Researcher: The target is a YwbE family protein from Algoriphagus, possibly just one domain. The site spans several strands and adjoining loops, and the binder is an antibody Fv.

Target: MDRKTLPGNIRKNIQIGDEVTIVQKHHQRSGELTEGFVKRILTSSPSHPHGIKVMLDTGEVGRVKEVFPEED

Starting design: VH: QVQLVQSGAEVKKPGASVKVSCKASGYIIEKYEMNWMRQAPGQGLEWMGWILAKHDVIKYADKFQGRVTFTLDTSISTAYMELSRLRSDDTAVYYCAREQSKGGFGLAYWGQGTLVTVSS VL: DVVMTQSPLSLPVTLGQPASISCRSSQSLLTRNGDSLLHWYLQKPGQSPQLLIYKVSNRASGVPDRFSGSGSGTDFTLKISRVEAEDVGVYYCMQTLQASYTFGQGTKLEIK

Computed backbone of the complex, before any changes:
């Protein structure tokens, strides 16, 4: 396992500044992932079956697949 | 050019409501967070919240929860802040502001301010 | 709420002299990507606030390089290397890590 990850469907796993992968709406068919850092958490509920929606600090919006914990 | 132009000064009685408008030009208003702040005379800045209309997300500062409502009318590129049950300590200049870039940090574009005076 | 404390609250400065403003937060503003979410604004007399510095040390567009920011976590500093007459106004720090977002009390800079 190259990197330990947390699931992206639980809001508690996600904080501002976390490194994540997201699926943008236009990538849902391809499964293409976008990596970046969370600027905003857009889903208010504690969980979402398709992943918590976030905005990255580069402006992309999508549902989180993986959350990467901070490395030491 | 991004510009934010606010509605004019208002005088209100305690218990009334006020609705301040913020007309945006130079960008698509619902795609960016619109922040609202206020500043009582001779005092510092106070954040009231933001709205990101494209994604139906609103955050109100706890102090104003239940008294403030943010809305947008995208057809005229205008944001609104409505504050209800006004008291004398709501007398302030109210500002709208937008961050410098989508996803970015820092409120780079500010309206000119709207003085709301609440007096008996 | 995260409390932001500025010092000094009043800062008289001789024209051409350096100036320094401190901002301290009641809790760390550091995110996991290494950024601290601390920003600086100037409100010139009779004007709306204007962004000077975002994320501690990044100058906003059009801000002269005599303005610089530093710090991390809980302690932050705004410096002006040579104060000019146009620098008069009230300086505010702001945190955007936790809503409700909060400002410092302001530091009024005046030319003496």
């Amino acid at each position: 396992m190259d990197r330990k990850t947390l699931p992206g469907n639980i809001r508690k796993n996600i904080q501002i500044g976390d490194e994540v992968t997201i699926v943008q709406k236009h990538h849902q068919r391809s499964g293409e992932l976008t990596e970046g850092f969370v600027k905003r958490i857009l889903t208010s509920s504690p969980s979402h079956p398709h992943g918590i929606k976030v905005m990255l600090d580069t402006g992309e919006v999508g549902r989180v697949k993986e959350v990467f914990p901070e490395e030491d | 050019q991004v510009q934010l132009v606010q509605s004019g000064a208002e005088v209100k009685k305690p218990g009334a409501s006020v609705k301040v408008s913020c007309k945006a030009s130079g960008y698509i208003i619902e795609k960016y967070e619109m922040n609202w702040m206020r500043q009582a005379p001779g005092q510092g800045l106070e954040w009231m919240g933001w709205i990101l209309a494209k994604h139906d997300v609103i955050k109100y500062a706890d102090k104003f929860q239940g008294r403030v409502t943010f809305t947008l009318d995208t057809s005229i590129s205008t944001a609104y802040m409505e504050l209800s049950r006004l008291r004398s300590d709501d007398t302030a200049v109210y500002y709208c502001a937008r961050e410098q870039s989508k996803g970015g940090f820092g409120l780079a574009y500010w309206g000119q301010g709207t003085l709301v005076t609440v007096s008996s | 709420d995260v409390v932001m404390t500025q010092s000094p609250l009043s800062l008289p400065v001789t024209l051409g002299q350096p100036a320094s403003i401190s901002c301290r937060s009641s809790q760390s503003l550091l995110t996991r990507n290494g950024d601290s979410l601390l920003h600086w604004y100037l409100q010139k007399p009779g004007q709306s606030p204007q962004l000077l510095i975002y994320k501690v040390s990044n100058r906003a567009s059009g801000v002269p390089d005599r303005f610089s920011g530093s710090g991390s976590g809980t302690d932050f500093t705004l410096k002006i290397s040579r104060v000019e007459a146009e620098d008069v106004g009230v300086y505010y720090c702001m945190q955007t890590l936790q809503a409700s977002y909060t400002f410092g009390q302001g530091t009024k800079l005046e030319i003496k």

What holds them together?

Modeller: Everything said here about structures and binding comes from computed predictions, not measurements. Numbering is sequential along each chain; binder residues carry VH or VL, and unprefixed residues are the target's. Initially, VH Glu99 and VH Glu33 form salt bridges with Lys39 and Arg40 respectively, while CDR-H2 covers Leu42.

Researcher: What about arginine in place of VH Gly103, in CDR-H3, with phenylalanine in place of VL Tyr101, in CDR-L3?

Modeller: The pair is predicted to be harmless but no better, and is not kept. The arginine reaches Thr58, where glycine only skimmed the surface. The phenylalanine rests against Arg40 but lacks tyrosine's hydrogen bond to it.

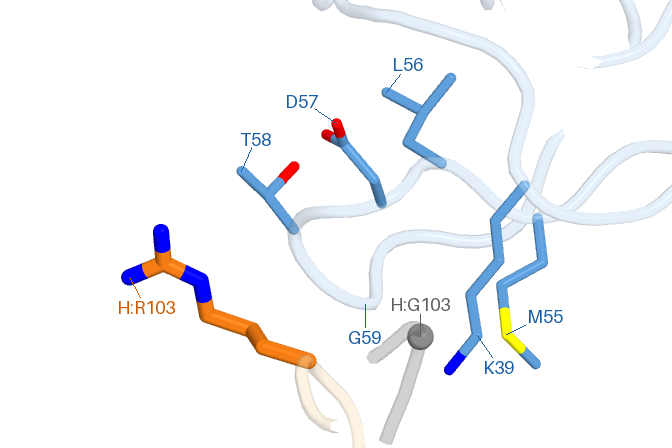
Arginine (orange) in place of VH Gly103 (gray), with target residues including Lys39, Asp57 and Thr58 in blue. The close-ups each come from a single predicted structure, whose polar contacts are dashed; the discussion ignores those that don't recur across predictions.

Researcher: And glutamine in place of VH Glu33, in CDR-H1, with serine in place of VH Gly104?

Modeller: This mutant is strongly disfavored by the calculation. The original residues supplied the Arg40 salt bridge and a backbone hydrogen bond to Lys39. No reliable pose emerges, so neither mutation can be singled out.

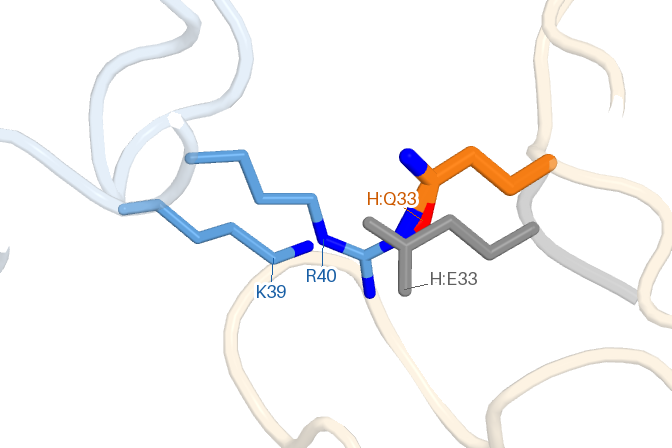
Glutamine in place of VH Glu33, with Lys39 and Arg40.

Researcher: Tyrosine in place of both VH Gly103 and, in CDR-L1, VL Asn33?

Modeller: That is predicted to be very harmful. The glycine lay lightly near Lys39 and Asp57, and the asparagine against Phe37. The rings may be hard to accommodate, but the mutant's placement is too uncertain to tell.

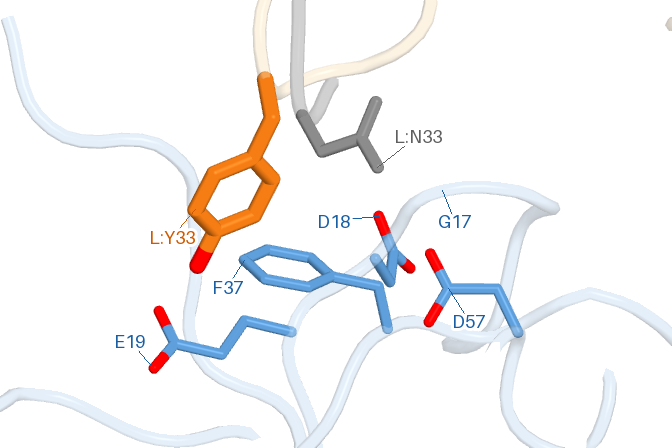
Tyrosine in place of VL Asn33, laid onto the earlier pose near Gly17, Phe37 and Asp57.

Researcher: What of tyrosine in place of VH Phe105, with phenylalanine in place of VL Tyr101?

Modeller: The modelled interface improves, and this becomes the working design. The VH ring still lies against Lys39, the VL ring trades its Arg40 hydrogen bond for packing, and VL Arg32 gains a salt bridge with Glu70. The VL mutation brought no gain with its earlier partner, which hints at the new tyrosine, though neither is isolated.

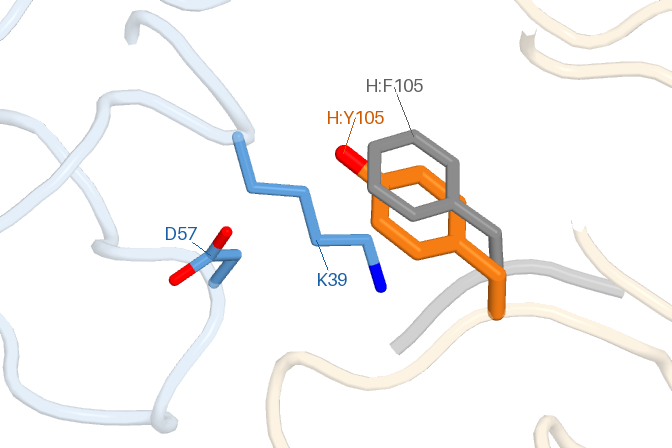
Tyrosine in place of VH Phe105, beside Lys39 and Asp57.

Researcher: Leucine in place of VH Val57, in CDR-H2?

Modeller: The modelled interface is about as good as before, so valine stays. Either side chain meets Leu42, suggesting that this hydrophobic contact gains little from an extra carbon.

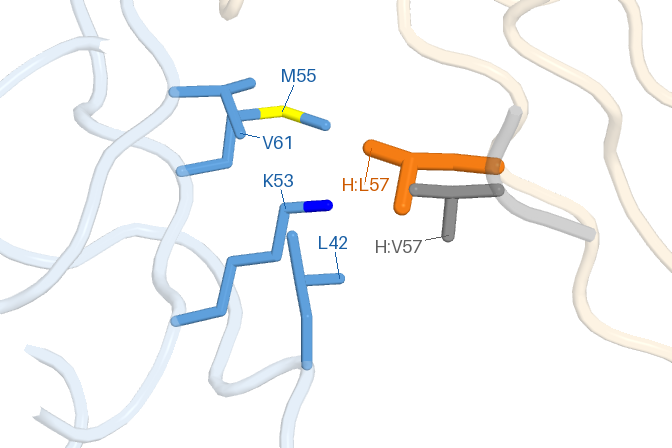
Leucine in place of VH Val57, near Leu42, Met55 and Val61, with the old binder laid onto the new pose.

Researcher: Isoleucine in place of VH Leu52, also in CDR-H2, with leucine in place of VH Gly104?

Modeller: The calculation disfavors them. VH position 52 shifts from Leu42 to Met55, while the new leucine only grazes Lys39, losing glycine's backbone hydrogen bond. The Glu70 salt bridge also goes. Either mutation could be responsible.

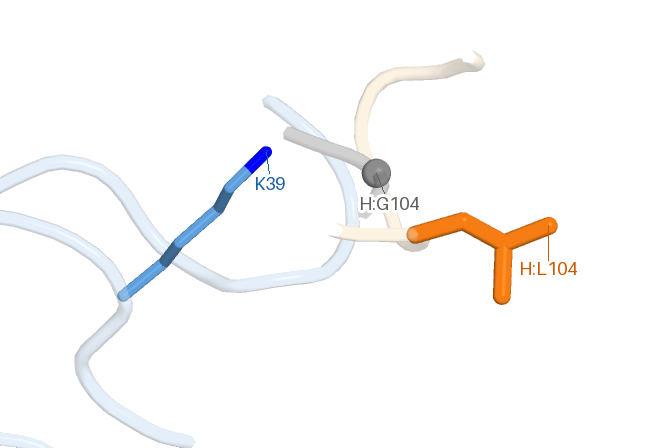
Leucine in place of VH Gly104, beside Lys39.

Researcher: How does valine in place of VL Asn33 fare?

Modeller: It is predicted to be harmful. Valine keeps the Phe37 contact and adds Gly17, so its contacts don't explain the result. Perhaps this position prefers a small polar group.

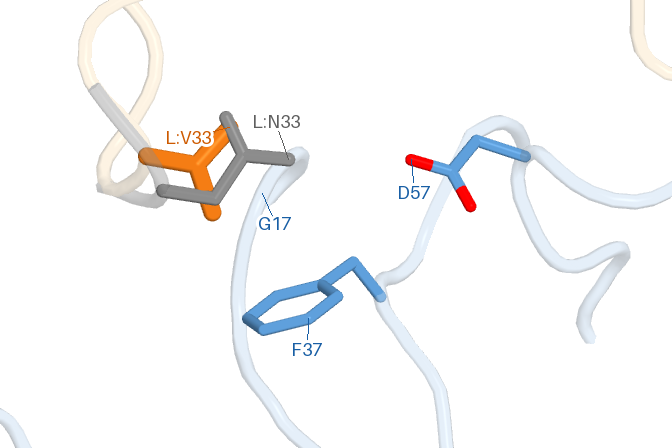
Valine in place of VL Asn33, with Gly17, Phe37 and Asp57.

Researcher: Tyrosine in place of VH Glu33, with isoleucine in place of VH Leu52?

Modeller: The modelled interface deteriorates. Tyrosine spreads over Arg40, Leu42 and Met55 but gives up the salt bridge, and isoleucine leaves Leu42 for a faint touch on Met55. Broader packing may not replace a polar partner for Arg40, although the isoleucine could share the blame.

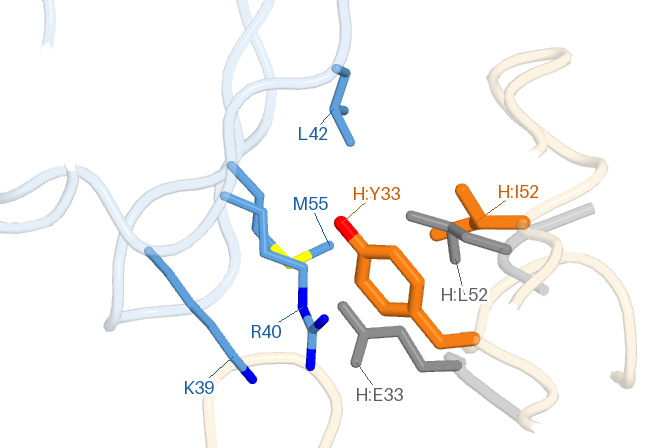
Tyrosine in place of VH Glu33 and isoleucine in place of VH Leu52, near Arg40, Leu42 and Met55.

Researcher: What about glutamine in place of VH Tyr105, with leucine in place of VL Arg32?

Modeller: This mutant is disfavored by the calculation. Glutamine hardly reaches Lys39, which the ring lay against. Leucine cannot reproduce arginine's hydrogen bond to Gln15 or its salt bridges with Asp18 and Glu70. Both losses plausibly matter.

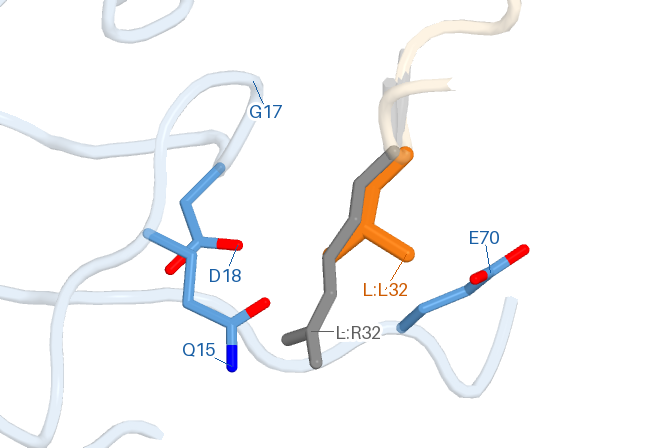
Leucine in place of VL Arg32, with Gln15, Asp18 and Glu70.

Researcher: And tyrosine in place of both VH His55 and VH Glu99?

Modeller: Together they are predicted to be harmful. In CDR-H2, tyrosine keeps histidine's contact with Val61 but not Leu42. In CDR-H3, the Lys39 salt bridge gives way to a hydrogen bond with Arg40. Lost charge pairing is a likely cause, though not isolated.

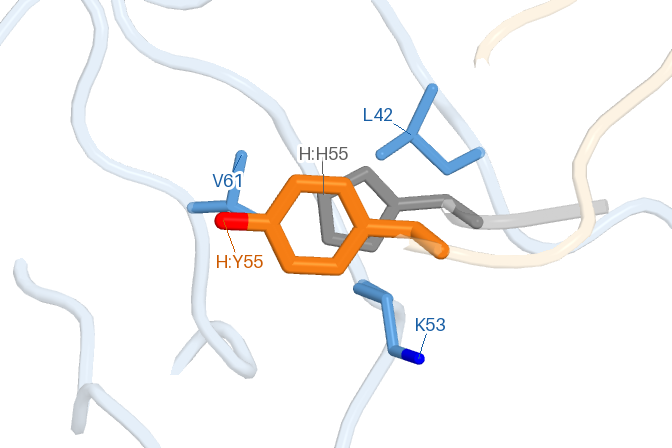
Tyrosine in place of VH His55, near Leu42, Lys53 and Val61.

Researcher: Isoleucine in place of VH Lys102, with serine in place of VH Gly103?

Modeller: The calculation favors this pair, and both join the working design. Lysine leaned on Met55; isoleucine instead makes a backbone hydrogen bond to Lys39, which VH position 103 gives up. VH Tyr105 also gains a hydrogen bond to the Lys39 backbone. Removing a positive charge near a basic patch may help, as may reshaping the loop.

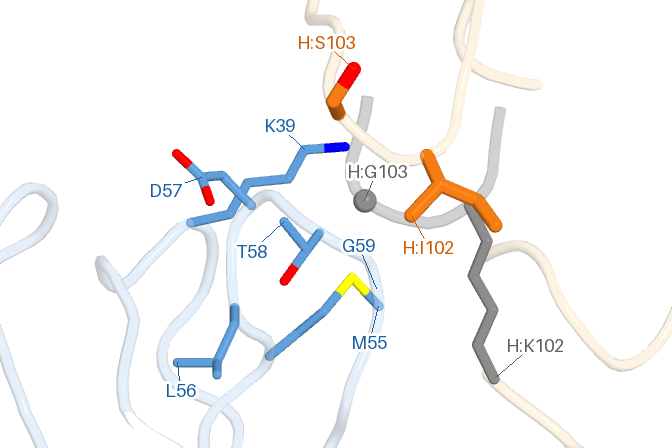
Isoleucine in place of VH Lys102 and serine in place of VH Gly103, near Lys39, Met55 and Asp57.

Researcher: Alanine in place of VH Ile102, with valine in place of VL Leu97, in CDR-L3?

Modeller: Here the modelled interface deteriorates. Alanine preserves the backbone bond to Lys39, but valine scarcely reaches Ile16, which leucine sat against. Both side chains shrink, so reduced hydrophobic coverage is a reasonable guess.

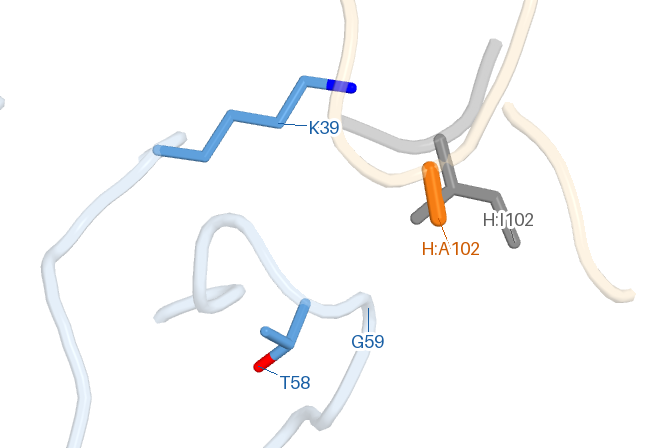
Alanine in place of VH Ile102, with Lys39, Thr58 and Gly59.

Researcher: What does glutamine in place of VH Glu33 do alone?

Modeller: It is predicted to be helpful and is carried forward. The Arg40 salt bridge becomes a hydrogen bond, with packing against Arg40 and Met55, and VH His55 gains a hydrogen bond to the Gly59 backbone. A neutral amide may suit this boundary between charged and nonpolar surface, especially as VH Glu99 pairs with Arg40 in this mutant.

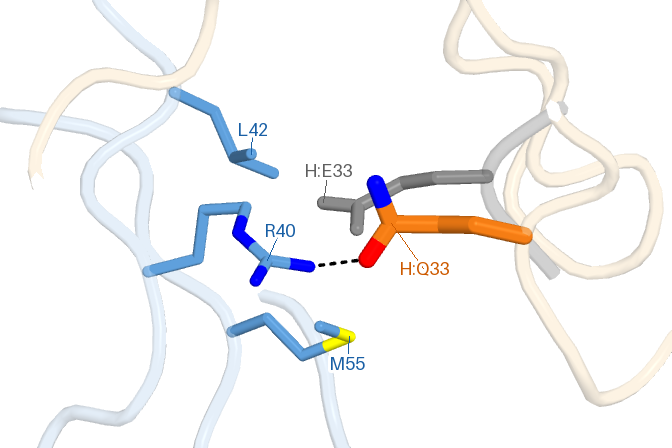
Glutamine in place of VH Glu33, beside Arg40, Leu42 and Met55.

Researcher: And serine in place of VH Gly104 alone?

Modeller: The modelled interface deteriorates sharply. Serine loses the backbone bond to Lys39 and finds no stable contact, while VH Gln33 lets go of Arg40. Glycine may permit a backbone shape that other residues resist. This suggests serine was also the problem in its earlier pairing with glutamine.

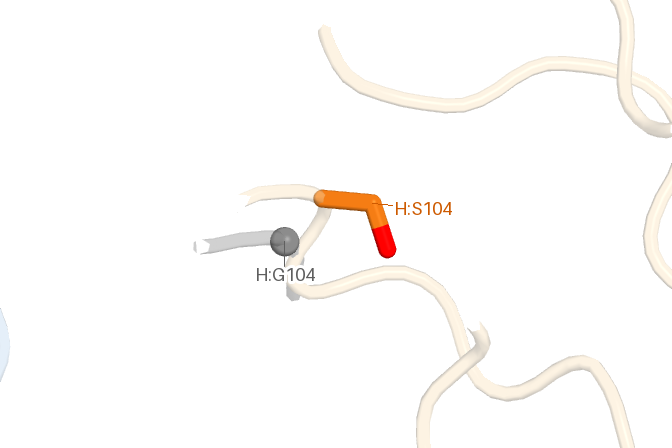
Serine in place of VH Gly104, with no target residue close enough to draw.

Researcher: Glutamine in place of VH Gly104, with alanine in place of VH Tyr105?

Modeller: The calculation strongly disfavors this mutant. Glutamine merely brushes Lys39, without glycine's backbone bond, and alanine loses both the ring's packing and its hydrogen bond. The loop's hold on Lys39 appears to be undermined from both positions.

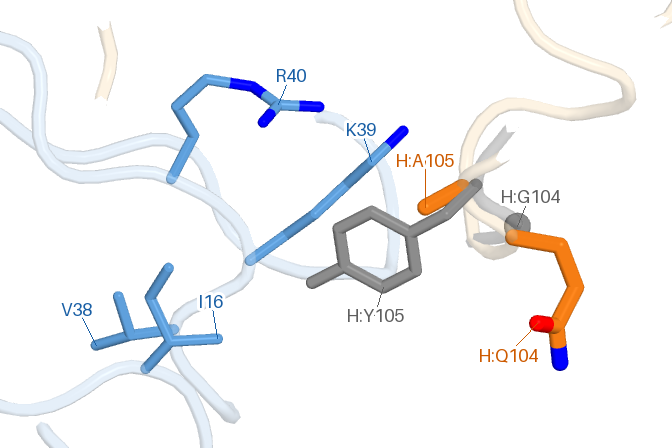
Glutamine in place of VH Gly104 and alanine in place of VH Tyr105, near Val38, Lys39 and Arg40.

Researcher: Which design comes out best overall?

Modeller: The working design with VH Gln33, VH Ile102, VH Ser103, VH Tyr105 and VL Phe101. The calculation strongly favors it over the start and predicts its interface confidently.

Final design: VH: QVQLVQSGAEVKKPGASVKVSCKASGYIIEKYQMNWMRQAPGQGLEWMGWILAKHDVIKYADKFQGRVTFTLDTSISTAYMELSRLRSDDTAVYYCAREQSISGYGLAYWGQGTLVTVSS VL: DVVMTQSPLSLPVTLGQPASISCRSSQSLLTRNGDSLLHWYLQKPGQSPQLLIYKVSNRASGVPDRFSGSGSGTDFTLKISRVEAEDVGVYYCMQTLQASFTFGQGTKLEIK

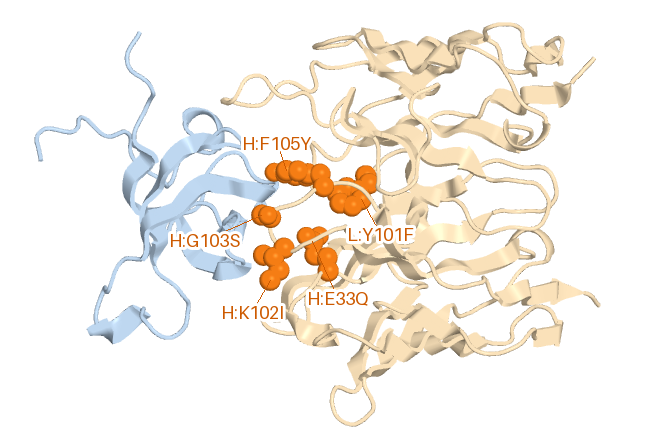
The final complex, with the target pale blue, the binder pale orange and side chains that differ from the start as orange spheres.

Researcher: So what does this target want from a binder?

Modeller: The predictions favor an interface centered on Lys39 and Arg40. For Lys39, that means an acidic VH Glu99, an aromatic VH Tyr105 and backbone hydrogen bonds from CDR-H3, with VH Gly104 preserved and the uncharged pair VH Ile102 and VH Ser103 beside it. For Arg40, they favor the amide of VH Gln33, alongside the same acid and a ring at VL position 101.

Around that core, the favored design keeps hydrophobic VH Trp50 and VH Val57 on Leu42, and positively charged VL Arg32 by Asp18 and Glu70.

Above all, the predictions argue against replacing VH Gly104, since every mutant that does so fares worse. They also disfavor valine at VL position 33 and, on evidence from paired mutations only, tyrosine at VH positions 33, 55 or 99, isoleucine at VH position 52, and trimming VH Ile102, VH Tyr105, VL Arg32 or VL Leu97.